The target was an O-methyltransferase from Acrobeloides nanus, possibly a single domain of it.

Target sequence: MLSAPEILQFGKNFIQFIGAKRVLDIGTFTGSSALAWALAVPSDGEVISMDVQHETLNAIGKQIIDKRPEISKKIKFELRPATETLDNLIEKGEAGKFDFAFIDADKINYPIYYTKSMELLRPGGVIFVDNALWHGKVVTEPDGDDDTRAIAKCNDLISNDPASTNVTVNERT

Starting minibinder: QFVFVMDSSDEVIDLLVRIIGDMKKKYFKNEERRKRFAKFLRSSIKLVKKIIKRNGGNSKRLRRSLKKLEKILKEVESY

All structures and binding effects here were computed, so experiments might show something different.

## Variant 1

The binder changes were Asp10→Asn/Leu47→Met. In the first helix, Asp10 only grazed target Met1, while Leu47, in the second, lay against target Gln9 and Phe10. The variant's predicted hold on the target was weaker, and the starting design remained the running best.

Asn10 stayed peripheral, and Met47 kept leucine's partners while adding target Glu6. The contacts did not explain the loss, though flexible methionine may cost more to fix in place than leucine.

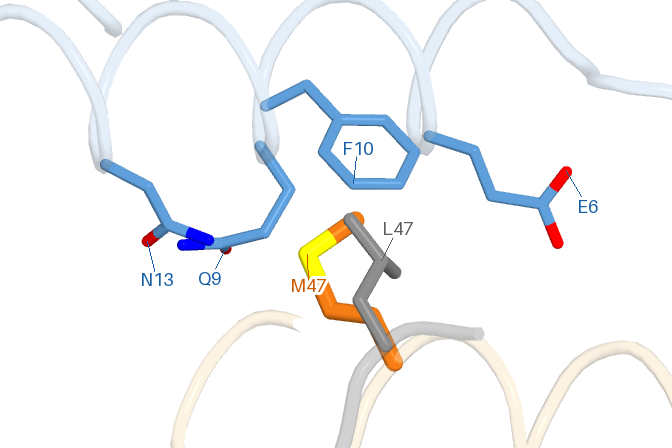
Leu47→Met beside target Glu6, Gln9 and Phe10, with the old side chain gray, the new one orange and target residues blue. The close-ups each come from a single predicted structure, whose polar contacts are dashed; some don't hold up in repeat predictions, and the text doesn't count them.

## Variant 2

The binder changes were Gln1→Pro/Arg54→Lys. Terminal Gln1 hydrogen-bonded to the backbone of target Met118, Leu121 and Arg122. Second-helix Arg54 formed a salt bridge with target Glu6 and a hydrogen bond to target Met1's backbone. In this binder, the pair left predicted binding about the same and was not kept.

Pro1 lost glutamine's side-chain hydrogen bonds but nestled against target Met118, Leu121 and Pro123, while Lys54 retained only the salt bridge. Nonpolar contact may have offset the missing bonds.

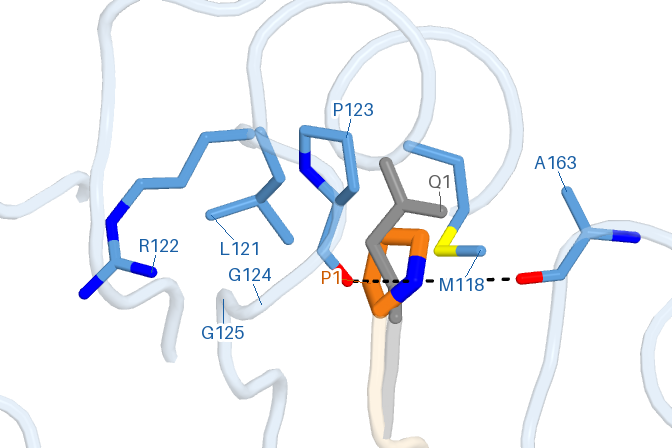
Gln1→Pro near target Met118, Leu121, Arg122 and Pro123.

## Variant 3

Val5→Ile/Met6→Lys altered the binder's strand. Val5 skimmed target Val129, Asn155 and Ile158, while Met6 rested on target Ile7 and Phe128. Set against the running best, the variant was predicted to bind less well and was dropped.

Ile5 remained marginal. Lys6 gained a salt bridge to target Asp130 but lost target Phe128 and a backbone bond to target Asn131. The charge pair probably could not repay placing lysine in a largely hydrophobic site.

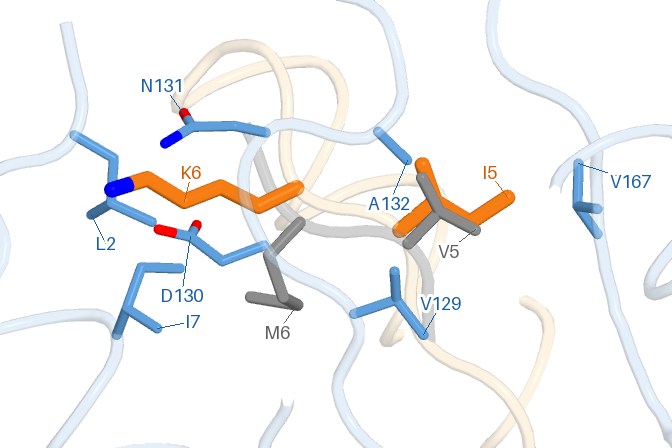
Val5→Ile/Met6→Lys near target Ile7, Val129, Asp130 and Asn131.

## Variant 4

Ser8→Asp/Ser9→Pro sat where the binder's loop entered its first helix. Ser8 shared a backbone hydrogen bond with target Leu2, and Ser9 had no lasting partner. Predicted binding went up, making this the running best.

Asp8 made no consistent contact, but Pro9 met target Met1 and Leu2, and binder Asp7 took over the backbone bond. Binder Met6 also reached target Phe10 and Val129. Aspartate followed by proline often stabilizes the start of a helix, so the two may have worked together.

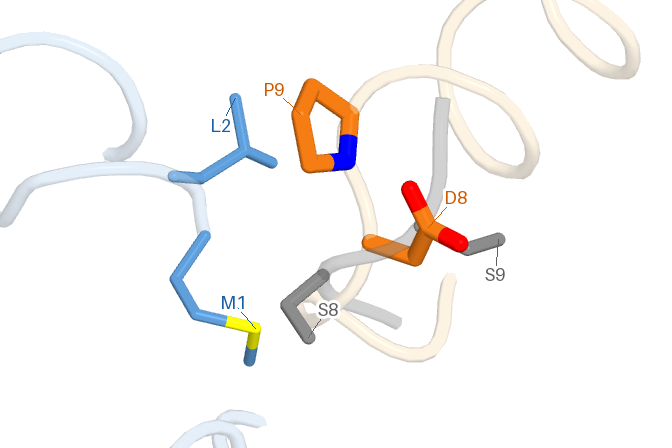
Ser8→Asp/Ser9→Pro near target Met1 and Leu2, with the old binder laid onto the new pose.

## Variant 5

The binder changes were Asp22→Glu/Leu47→Asp. First-helix Asp22 had no regular target partner, whereas Leu47 covered target Glu6, Gln9 and Phe10. The predicted binding call was a loss, so neither change was kept.

Glu22 stayed clear of the target. Asp47 still touched target Phe10 and hydrogen-bonded to target Asn13, but lost leucine's other partners. Binder Met6 and Leu16 also parted from target Phe10, suggesting that a carboxylate disturbed the hydrophobic cluster around that ring.

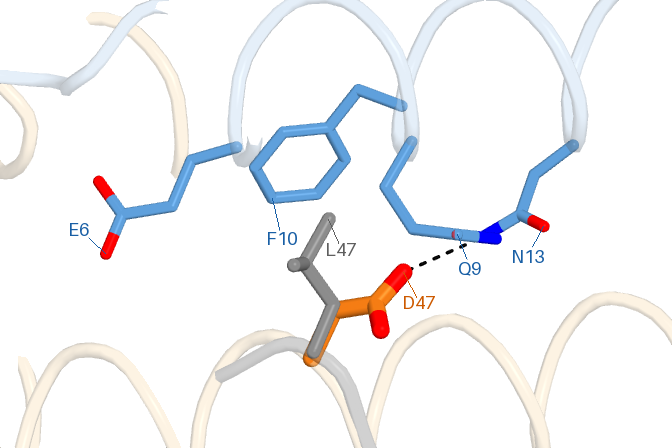
Leu47→Asp near target Glu6, Gln9, Phe10 and Asn13.

## Variant 6

The binder changes were Phe4→Ile/Val5→Ala/Asp7→Arg/Ser43→Pro. In the strand, Phe4 lay against target Phe14, Val126 and Phe128, and Val5 made only light contacts. Loop residue Asp7 touched target Leu2, Ala132 and His135, and second-helix Ser43 brushed target Asn13. The variant's predicted hold was far weaker, and it was discarded.

No reliable binding arrangement emerged, so new contacts could not be read. Losing an aromatic ring, reversing a charge and putting proline inside a helix were all plausible causes.

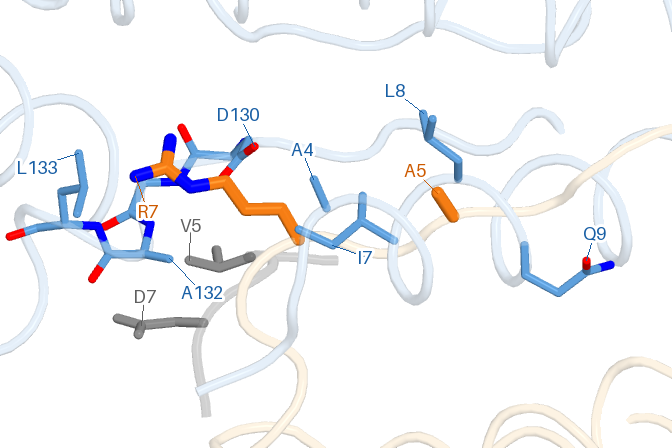
Val5→Ala/Asp7→Arg, laid onto the earlier design's pose, near target Asp130, Asn131, Ala132 and Leu133.

## Variant 7

Ser43→Trp/Arg54→Glu altered the binder's second helix. Ser43 scarcely reached target Asn13, while Arg54 engaged target Glu6 and the backbone of target Met1. In this binder, the pair reduced predicted binding and was not retained.

Trp43 spread over target Gln9, Phe10 and Asn13, but Glu54 put negative charge beside target Glu6. Binder Lys50 picked up a salt bridge to that glutamate, yet binder Asp7 and Pro9 lost target Leu2. Charge repulsion may have outweighed tryptophan's added surface.

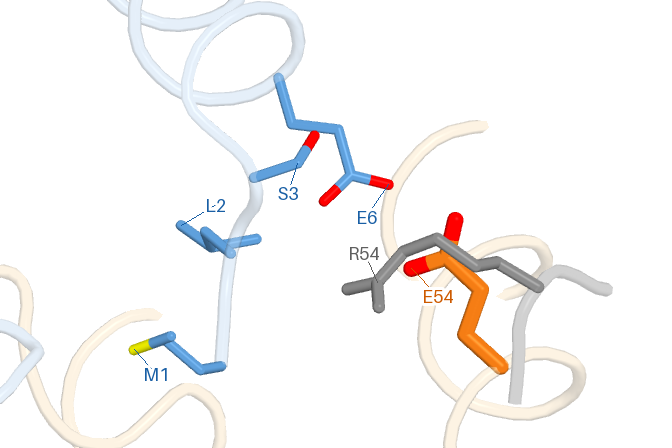
Arg54→Glu near target Met1, Leu2, Ser3 and Glu6.

## Variant 8

The binder changes were Asp22→Lys/Leu47→Gln. Asp22 stood apart from the target, and Leu47 contacted target Glu6, Gln9 and Phe10. Compared with the running best, predicted binding was inferior, and the variant was set aside.

Lys22 just reached target Thr165. Gln47 kept target Gln9 and Phe10, but binder Met6 and Leu16 again lost that ring. With methionine, aspartate and glutamine all in losing variants, position 47 appeared to prefer leucine's compact nonpolar shape, although it was never changed alone.

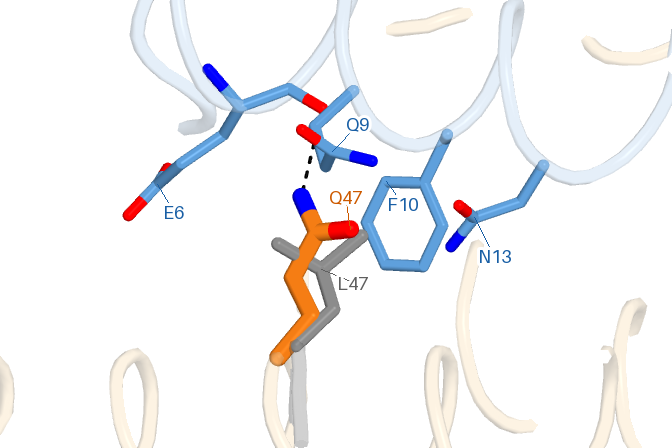
Leu47→Gln near target Glu6, Gln9, Phe10 and Asn13.

## Variant 9

The binder changes were Leu15→Tyr/Arg18→Glu/Asp22→Glu/Arg54→Ile. In the first helix, Leu15 leaned on target Asn166, Arg18 hydrogen-bonded to that residue's backbone, and Asp22 was unpaired. Arg54 held target Met1 and Glu6. Predicted binding went down sharply, leaving the running best in place.

The binder shifted, none of the new residues maintained a contact, and binder Asp7 and Pro9 lost target Leu2. Removing attachments from both helices at once probably let the binder slip.

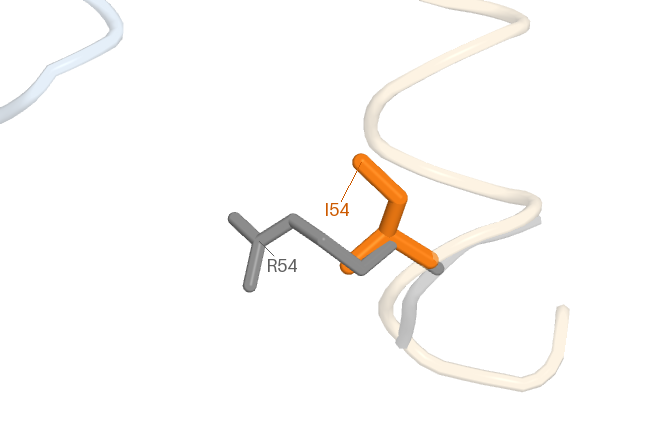
Arg54→Ile, with the old binder laid onto the new pose and no target residue close enough to draw.

## Variant 10

Arg18→Val/Arg36→Ser replaced an arginine in each binder helix. Arg18 hydrogen-bonded to target Asn166's backbone, while Arg36 both bonded to the backbone of target Phe17 and lay against that residue. The binding call was a predicted loss, and both arginines stayed.

Val18 had no stable partner, and Ser36 only skimmed target Phe17. Valine's side chain cannot donate a hydrogen bond and serine was probably too short, so either change could have mattered.

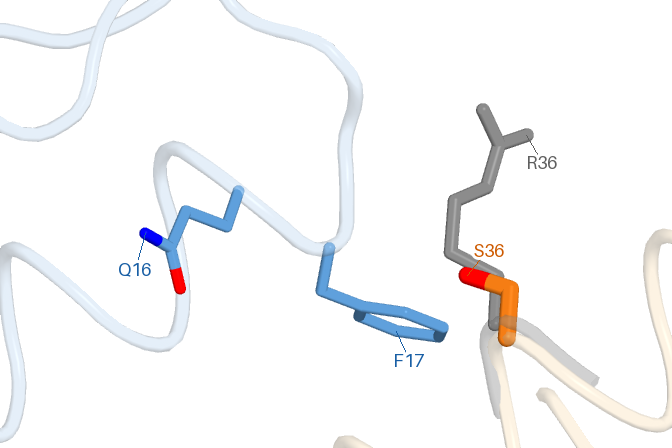
Arg36→Ser near target Gln16 and Phe17.

## Variant 11

The binder changes were Phe4→Leu/Asp22→Arg/Phe40→Val/Arg54→Lys. Phe4 contacted target Phe14, Val126 and Phe128, and second-helix Phe40 covered target Asn13, Phe14 and Phe17. Asp22 was free, and Arg54 engaged target Met1 and Glu6. The variant's predicted hold was much weaker, and it was dropped.

Leu4 lost target Val126, Val40 traded target Phe14 for Gln16, and binder Val3 lost target Met118 and Ile127. Arg22 found no partner. Lys54 kept its salt bridge and had been tolerated in variant 2, so shrinking the two aromatic side chains seemed the likelier cause.

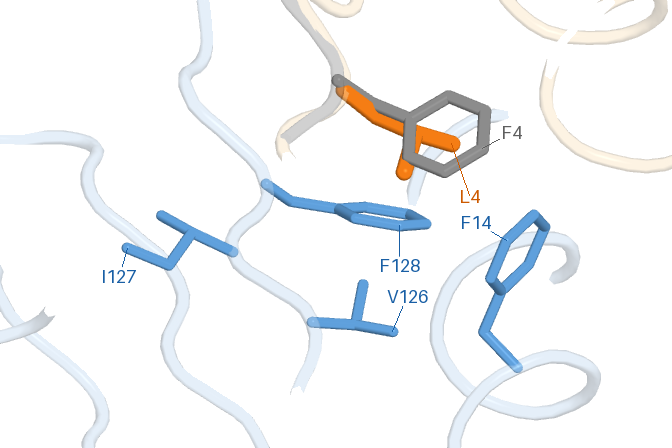
Phe4→Leu near target Phe14, Val126, Ile127 and Phe128.

## Variant 12

The binder changes were Gln1→Pro/Phe2→Met/Asp8→Asn/Lys39→Arg. Gln1 bonded to the target backbone around Leu121, and strand residue Phe2 touched target Gly124, Val126 and Thr165. Asp8 had no partner, and second-helix Lys39 grazed target Gln16. In this binder, the set boosted predicted binding and became the running best.

Pro1 sat against target Met118, Leu121, Pro123 and Gly125. Met2 kept the strand's backbone bonds and contacted target Phe14, Val126 and Val167, while Asn8 and Arg39 made little or no contact. Methionine's reach into this hydrophobic patch may have helped, but no variant isolated it.

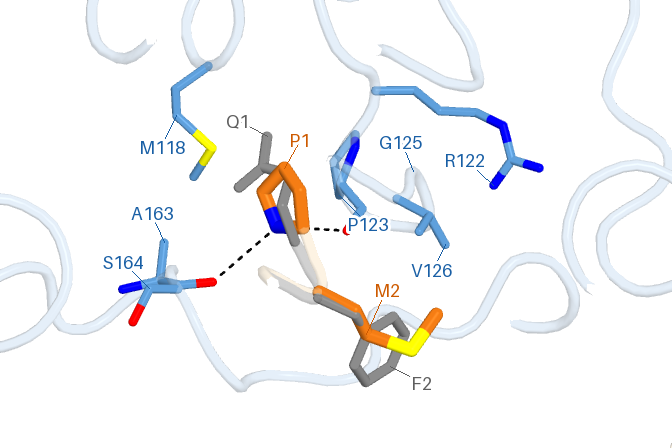
Gln1→Pro/Phe2→Met near target Met118, Pro123, Gly125 and Val126.

## Variant 13

The binder changes were Val5→Leu/Asp7→Tyr/Leu16→His/Phe40→Tyr. Val5 lightly touched target Val129 and Ile158, and Asp7 hydrogen-bonded to target His135 and Leu2. First-helix Leu16 rested on target Phe10 and Phe14, and Phe40 on target Asn13, Phe14 and Phe17. Against the running best, predicted binding was far inferior, and nothing was carried forward.

The binder could not be placed with confidence. Polar groups at positions 16 and 40 may have disrupted the aromatic patch, or larger residues at 5 and 7 may have crowded the interface.

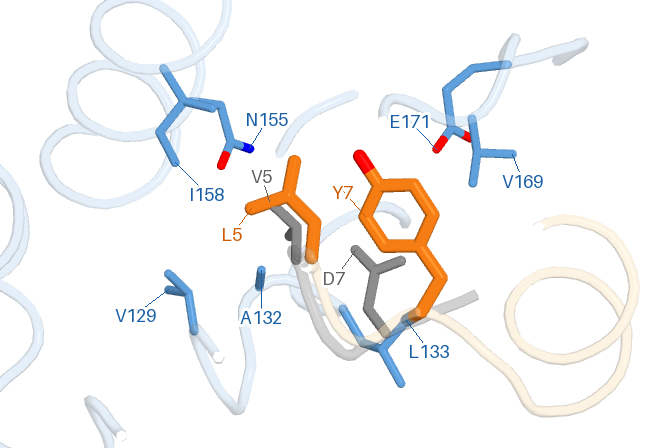
Val5→Leu/Asp7→Tyr near target Val129, Ala132, Leu133 and Ile158.

## Variant 14

The binder changes were Met23→Arg/Ser44→Asn. First-helix Met23 lay against target Phe17, and second-helix Ser44 was only just within reach of target Asn13. Predicted binding rose, and this variant became the running best.

Arg23 left target Phe17 and brushed target Thr165 and Thr168. Asn44 settled against target Phe10 and hydrogen-bonded to target Asn13. Its longer amide side chain offered the clearer explanation, though the two changes were not separated.

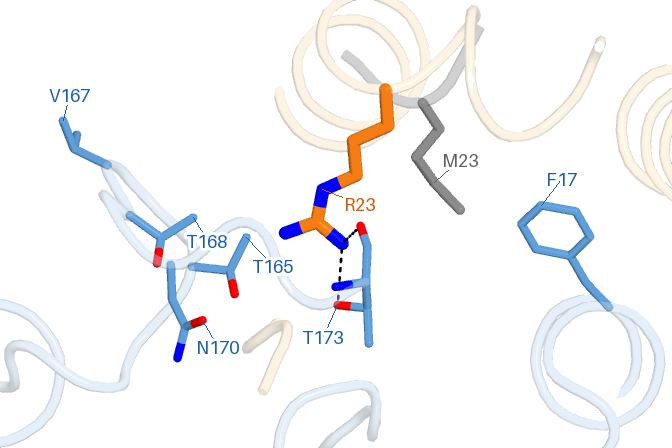
Met23→Arg near target Phe17, Thr165 and Thr168.

## Variant 15

The binder changes were Met6→Ala/Pro9→Gln. Met6 sat among target Ile7, Phe10, Phe128, Val129 and Asp130, while Pro9 touched target Met1 and Leu2. The predicted binding call was a large loss, and the variant was not kept.

Ala6 made only backbone hydrogen bonds, and Gln9 retained just target Leu2. Alanine probably left a hydrophobic hollow unfilled, and the first helix may also have missed proline's rigidity.

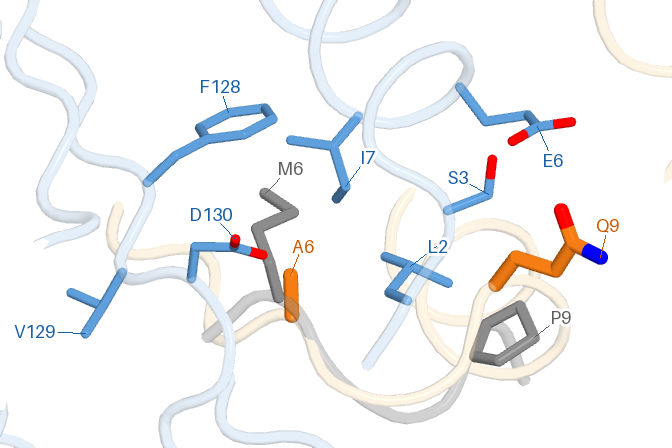
Met6→Ala/Pro9→Gln near target Leu2, Ile7, Phe128 and Val129.

## The best design and what the target favored

Variant 14 was the best overall, with a confidently modelled interface and far better predicted binding than the start. It carried Gln1→Pro/Phe2→Met/Ser8→Asn/Ser9→Pro/Met23→Arg/Lys39→Arg/Ser44→Asn.

Final sequence: PMVFVMDNPDEVIDLLVRIIGDRKKKYFKNEERRKRFARFLRSNIKLVKKIIKRNGGNSKRLRRSLKKLEKILKEVESY

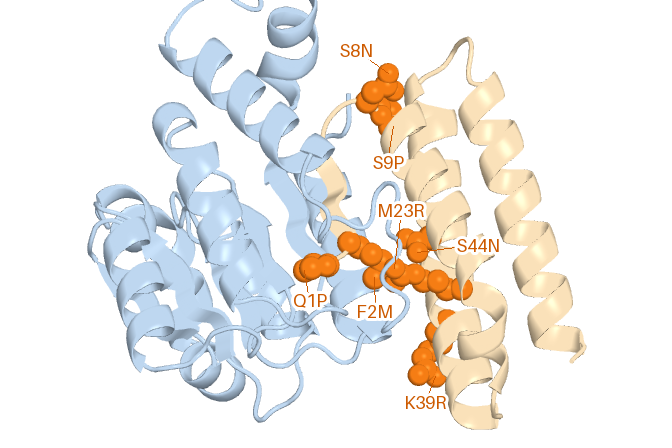
The final complex, with the target pale blue, the binder pale orange and side chains that differ from the start as orange spheres.

The predictions favored a binder strand paired with the target backbone at Gly125, Ile127 and Val129, carrying hydrophobic Met2, Val3, Phe4 and Met6. Beyond it, binder Asp7 and Pro9 held the target's N-terminus. On the binder's helices, the predictions favored nonpolar Leu16 and Leu47 around target Phe10, and aromatic Tyr27, Phe37 and Phe40 against target Phe17. At the edges, they favored an amide at binder position 44 for target Asn13, a positive charge at 54 for target Glu6, and long hydrogen-bond donors at 18 and 36.

Since every variant combined changes, these preferences remained inferences. The predictions argued against shrinking binder Phe4, Met6 or Phe40, putting polar or charged groups at binder positions 6, 16 or 47, and removing the positive charge facing target Glu6.